Side-chain changes in a minibinder against a DUF306 domain

An arginine sits in a loop just past the end of a threonine-rich strand, on a surface that also includes a helix bearing acidic side chains. This is the site of interest on our target, a DUF306 domain-containing protein from Pseudomonadota. All structures and effects on binding described here are computed, not measured in a laboratory.

The target sequence is: MAAAPDPAVLGAWRIEQARSEPLLDRSAARVDFGPDGQLAGNGSCNTLRGRYTLSGNTLKIGPIVTTRMACATPTMEQEDRVLTALERAATARVPPHGFLTLADADGAVLLRASRIGAKP

The starting minibinder, 65 residues long, is: SPRIDEIVVFRSRKTGSYHFDLKHRGRVIFEIRLPRRYASLVRRTRRRLARRFPGARMVRLPYRR

In silico complex, binder last:
């Protein structure tokens, strides 16, 4: 038996912070947690796709596929932080203030994001 | 869409993740990252890619950046 994804995590999220660093202004970084287990988004420069499972707060992101375009160095460094955060993520929560928080297995915050558009 | 003619497999020194760089004429078009916890899937992933891109040359490197 697999628990259904926490509805609060579903939908599109603008990434605001990755691995303790705020993202650059006007960043393209985003993730979308689809109801069918598809993860899609942009790491800042390159698109990303993958699959995920979410049972309660336990998040498991599978292999991540990205394009490999070149952007300016600060953008590429930011993308690396976003991708690494997704790779290490073990839990997902949306506390009452409405920001998505991804954390590693030890509870260290890896990524914070604000919702894009209406709650699904 | 570009035809994939080479696939380079390596482990990232920075993260420990396994990377599959899917290339066309020397340019990486896509990258697949398997998080470290999925190390057991590396052989399966390699086999799937070989079936999906039967003409692609498979290159294994020990580590990169």
């Amino acid at each position: 038996m697999a628990a259904a994804p926490d509805p609060a995590v579903l939908g599109a999220w603008r990434i605001e912070q990755a691995r303790s660093e705020p993202l650059l202004d006007r960043s393209a970084a985003r993730v979308d947690f689809g109801p069918d287990g598809q993860l899609a988004g942009n790491g800042s420069c390159n698109t990303l796709r993958g699959r995920y499972t979410l049972s309660g707060n336990t998040l498991k992101i599978g292999p991540i596929v990205t394009t490999r375009m070149a952007c300016a160095t600060p953008t590429m460094e930011q993308e690396d932080r976003v991708l690494t955060a997704l790779e290490r993520a073990a839990t997902a929560r949306v506390p009452p203030h409405g920001f998505l928080t991804l954390a590693d297995a030890d509870g260290a915050v890896l990524l914070r994001a604000s919702r894009i558009g209406a709650k699904p | 869409s570009p035809r994939i003619d080479e696939i380079v497999v390596f482990r990232s020194r920075k993260t420990g993740s396994y990377h599959f760089d899917l290339k066309h004429r020397g340019r990486v078009i896509f990258e697949i990252r398997l998080p470290r916890r999925y190390a057991s899937l590396v052989r399966r992933t390699r086999r799937r890619l070989a079936r999906r891109f039967p003409g692609a040359r498979m290159v294994r490197l020990p580590y990169r950046r």

Each design is compared with the baseline, meaning the best design so far. The first baseline is the starting sequence, which cannot be placed on the target with any confidence.

I29→L, in the binder's third strand, is predicted to bind more strongly than the baseline. A defined complex appears, with the backbone of L29 hydrogen bonded to that of the target's R68. Since this is a main-chain contact, the side chain presumably helps indirectly, perhaps through how the strand settles. L29 is carried forward.

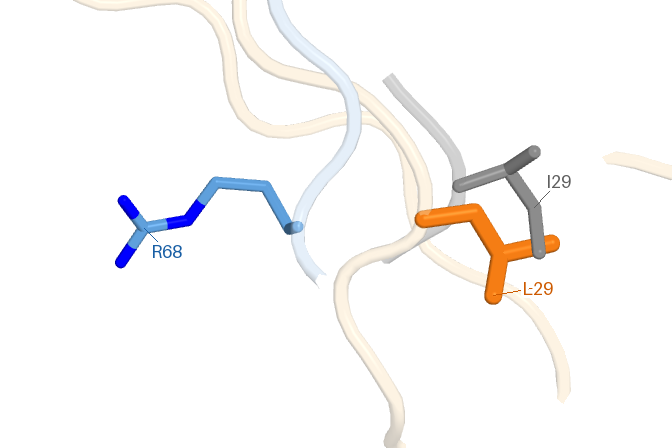
I29→L beside the target's R68, with the old side chain gray, the new one orange and target residues blue. Here and below, any dashes link polar atoms that lie close in one sampled model; only those that persist from model to model count as bonds in the text.

If the binder takes on I32→E, its engagement with the target will likely be impaired. I32, further along the third strand, rests against the target's V65, and with glutamate the docking becomes uncertain. A carboxylate is probably a poor partner for that nonpolar side chain, and I32 stays.

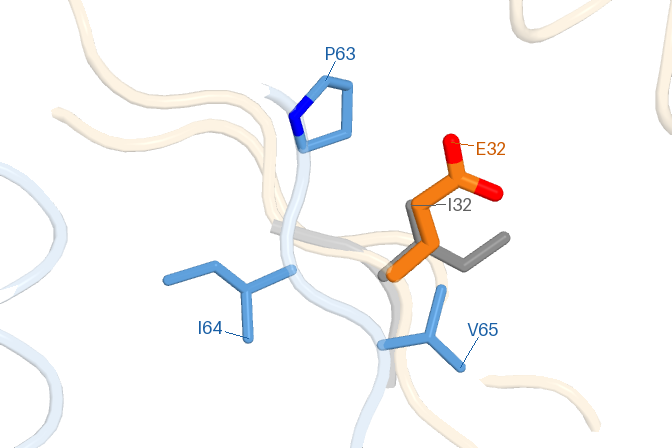
I32→E with the target's P63, I64 and V65.

F30→K, on the same strand, leaves a weaker predicted binder. The phenyl ring lies against the target's T67, whereas lysine brings a positive charge near the target's R49. Lost packing and repulsion could both contribute.

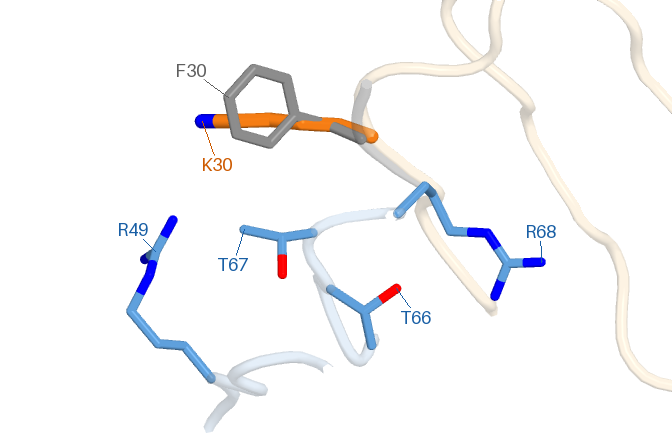
F30→K with the target's R49, T66, T67 and R68.

Upon F30→Y, the complex is expected to form about as readily. Tyrosine covers the target's T67 as phenylalanine does, which suggests that the ring is what counts and the hydroxyl adds little. The baseline keeps F30.

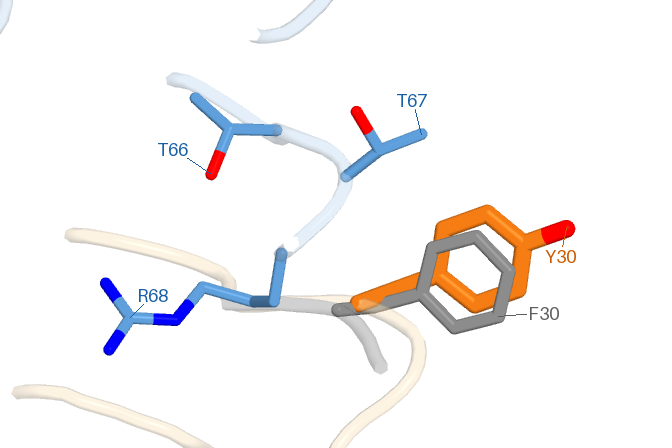
F30→Y with the target's T66, T67 and R68.

Against the baseline, E31→T gives stronger modelled binding. Both residues pair the third strand's backbone with the target's T66 and pack against its R68, but threonine replaces a salt bridge to that arginine with a hydrogen bond. Giving up a charge pair may pay because threonine favors strand geometry while still offering a polar partner. T31 joins the baseline.

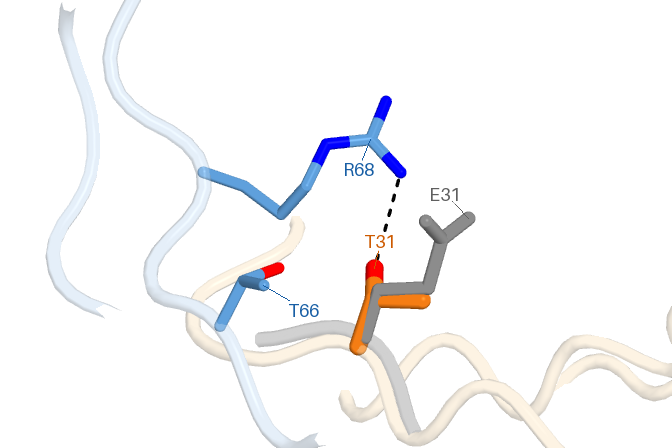
E31→T with the target's T66 and R68.

With S17→R in the binder's second strand, engagement is predicted to be severely impaired. Serine hydrogen bonds to the target's E87, on the helix, while arginine bonds to that residue's backbone. The long side chain may fit poorly here, though this shift hardly explains so large a loss. S17 stays.

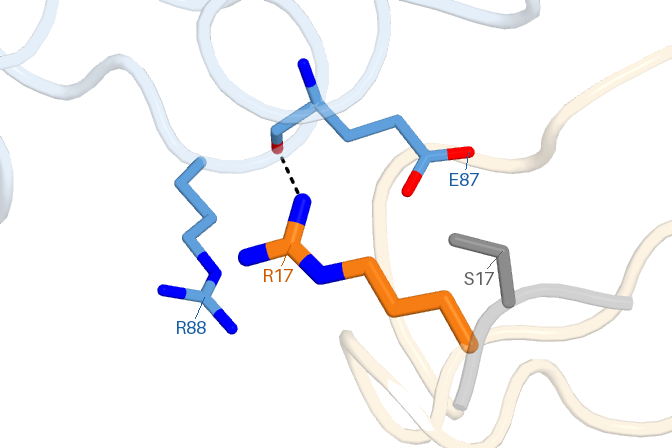
S17→R with the target's E87 and R88.

L29→I leaves a far weaker binder in the prediction. Restoring the original residue costs the backbone bond to the target's R68, and the complex as a whole is no longer well defined. Even with T31 present, branching at the beta carbon seems unwelcome at position 29, so leucine remains.

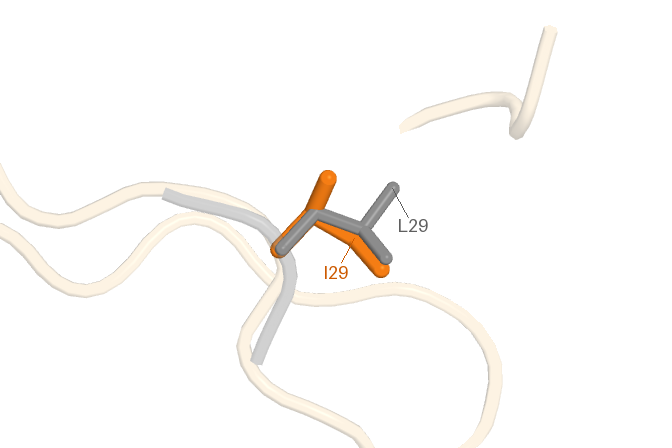
L29→I, with no target residue near enough to be drawn.

Upon T31→I, the modelled complex forms less readily. Isoleucine keeps the backbone bond to the target's T66 and the packing against its R68, but has no hydroxyl to bond to that arginine. The binder's D21 also loses its salt bridge to R68, and the binder's R33 its contact with the target's L83. Isoleucine is a good strand former too, so threonine's advantage likely involves its small polar side chain.

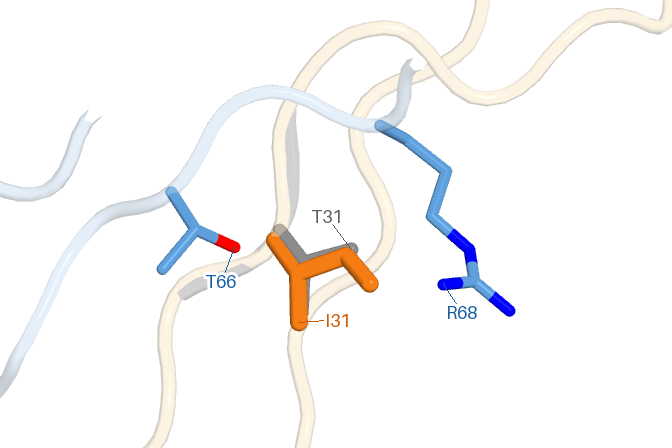
T31→I with the target's T66 and R68.

D21→Y, in the second strand, is much weaker than the baseline in computed binding. Aspartate forms a salt bridge with the target's R68, and with a bulky neutral ring in its place no reliable binding mode emerges. That charge pair plausibly helps position the binder, and D21 is retained.

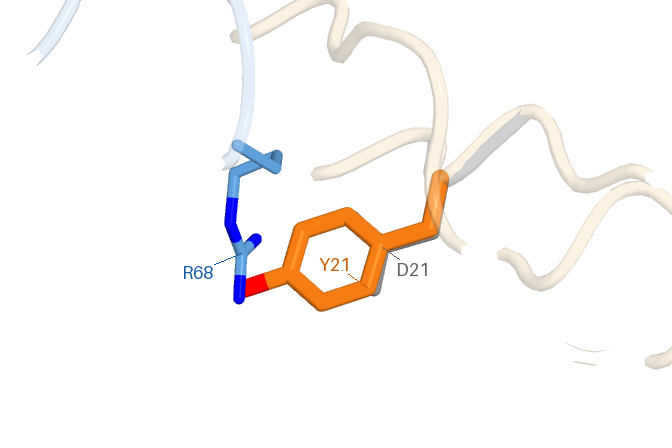
D21→Y laid onto the baseline's pose, beside the target's R68.

If the binder takes on T31→W, its engagement will likely be badly impaired. Threonine bonds to the target's T66 and R68, whereas the tryptophan design has no trustworthy placement. The indole is probably too large for a spot where the two backbones come together.

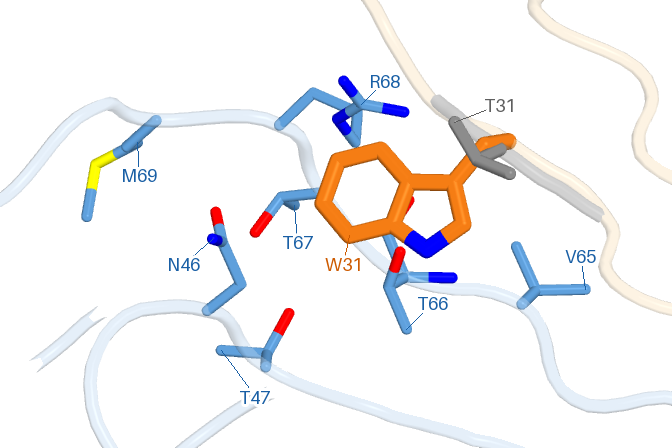
T31→W laid onto the baseline's pose, with the target's N46, T47 and V65 through M69.

L34→M, at the end of the third strand, makes for a stronger predicted binder. Methionine leans on the target's P63 just as leucine does, and the binder's neighboring R33 gains a salt bridge to the target's D80. The flexible, unbranched side chain may let this segment sit better against the helix. M34 is carried forward.

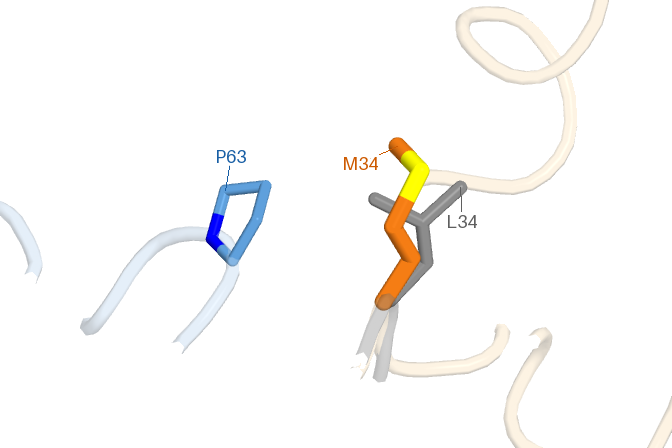
L34→M with the target's P63.

Upon S17→R in this new baseline, the complex is expected to form less readily. Arginine again bonds to the backbone of the target's E87 and now packs against that residue too. The binder's P35 shifts from E87 to the target's G62 and P63, and the binder's R37 loses its hydrogen bonds to the target backbone at I61 and E87. It looks as though arginine displaces the neighboring loop, and the change is dropped.

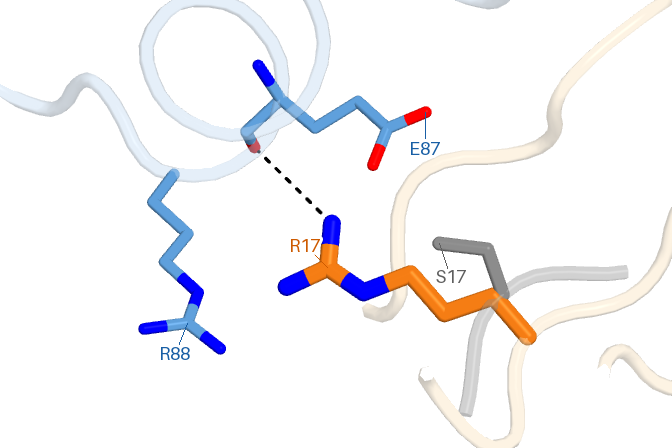
S17→R near the target's E87 and R88.

P35→Y, in that binder loop, gives weaker predicted binding than the baseline. Proline sits against the target's E87, and tyrosine reaches both E87 and R88. The binder's R33 gains a hydrogen bond to the target's T84, but the binder's R37 loses its bond to the backbone of the target's I61. The added contacts apparently do not make up for that bond or for proline's rigidity.

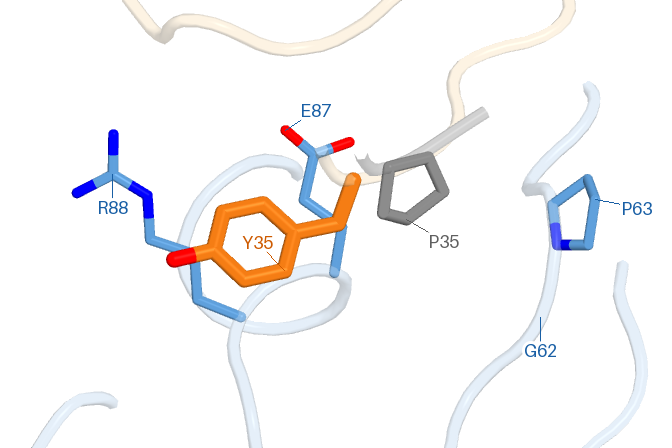
P35→Y with the target's G62, P63, E87 and R88.

With Y38→F, also in the loop, engagement will likely be preserved. Removing the hydroxyl loses a hydrogen bond to the backbone of the target's I61, but the ring still covers I61 and G62 and also touches P63. Ring packing seems to be the main contribution. The baseline keeps Y38.

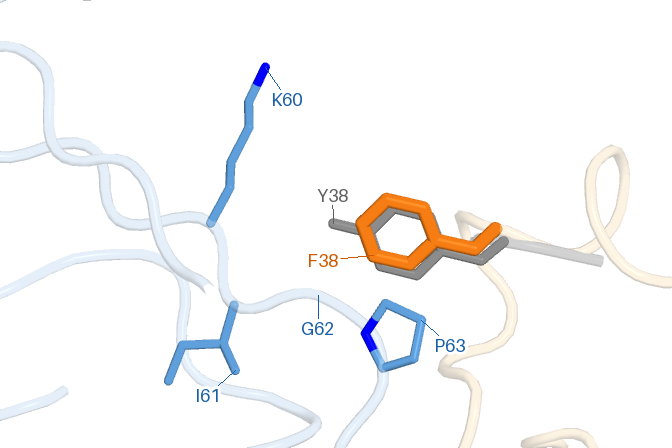
Y38→F with the target's K60, I61, G62 and P63.

I7→V and K14→R together leave a stronger modelled binder. Position 7, in the first strand, makes no persistent contact with the target before or after. At loop position 14, lysine and arginine both form a salt bridge with the target's D80. Arginine may pair with better geometry, or valine may suit the binder's own fold, but their effects cannot be separated. Both are carried forward.

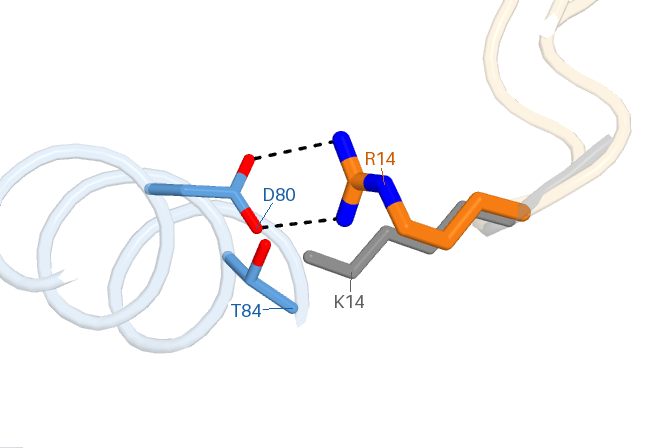
K14→R with the target's D80 and T84.

Upon S17→R in this background, the predicted complex forms far less readily. In place of serine's hydrogen bond, arginine makes a salt bridge to the target's E87, along with packing and a bond to its backbone. Yet the binder's P35 again moves off E87, and its R37 again loses its hold on the target backbone. An attractive charge pair seems unable to pay for disturbing the loop, so S17 stays.

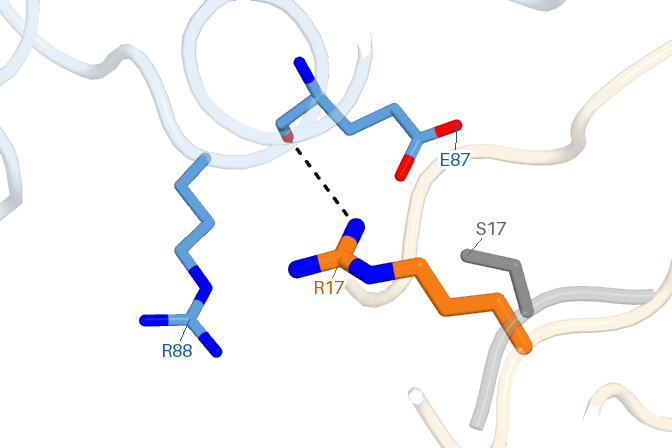
S17→R alongside the target's E87 and R88.

The best design overall carries I7→V, K14→R, I29→L, E31→T and L34→M. It is predicted to bind far better than the start, with a confidently modelled interface.

Its sequence is: SPRIDEVVVFRSRRTGSYHFDLKHRGRVLFTIRMPRRYASLVRRTRRRLARRFPGARMVRLPYRR

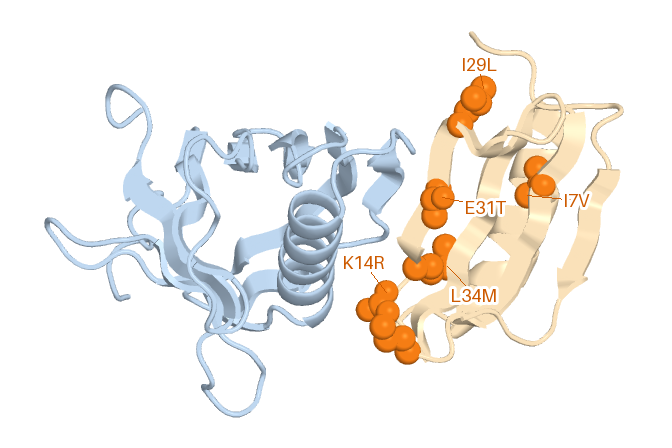
The whole final complex, with the target pale blue, the binder pale orange and side chains that differ from the start as orange spheres.

What the predictions favor against this target is first a paired strand, with the binder's L29, T31 and R33 making backbone hydrogen bonds to the target's R68, T66 and I64. Along that binder strand they prefer leucine at 29, an aromatic ring at 30 against the target's T67, a nonpolar side chain at 32 against its V65, and methionine at 34 against its P63. The target's R68 is best served by a small polar threonine at binder position 31 and an aspartate at 21.

On the helix side, the binder's R14 and R33 supply positive charge for the target's D80, with R33 also reaching its E87. That glutamate is further met by a small hydrogen-bonding serine at binder position 17 and proline at 35. The binder's R37 grips the target backbone, and either tyrosine or phenylalanine serves at 38. In the binder, the predictions argue against isoleucine at 29, lysine at 30, glutamate at 32, nonpolar or bulky side chains at 31, tyrosine at 21 or 35, and arginine at 17, however inviting the nearby negative charge looks.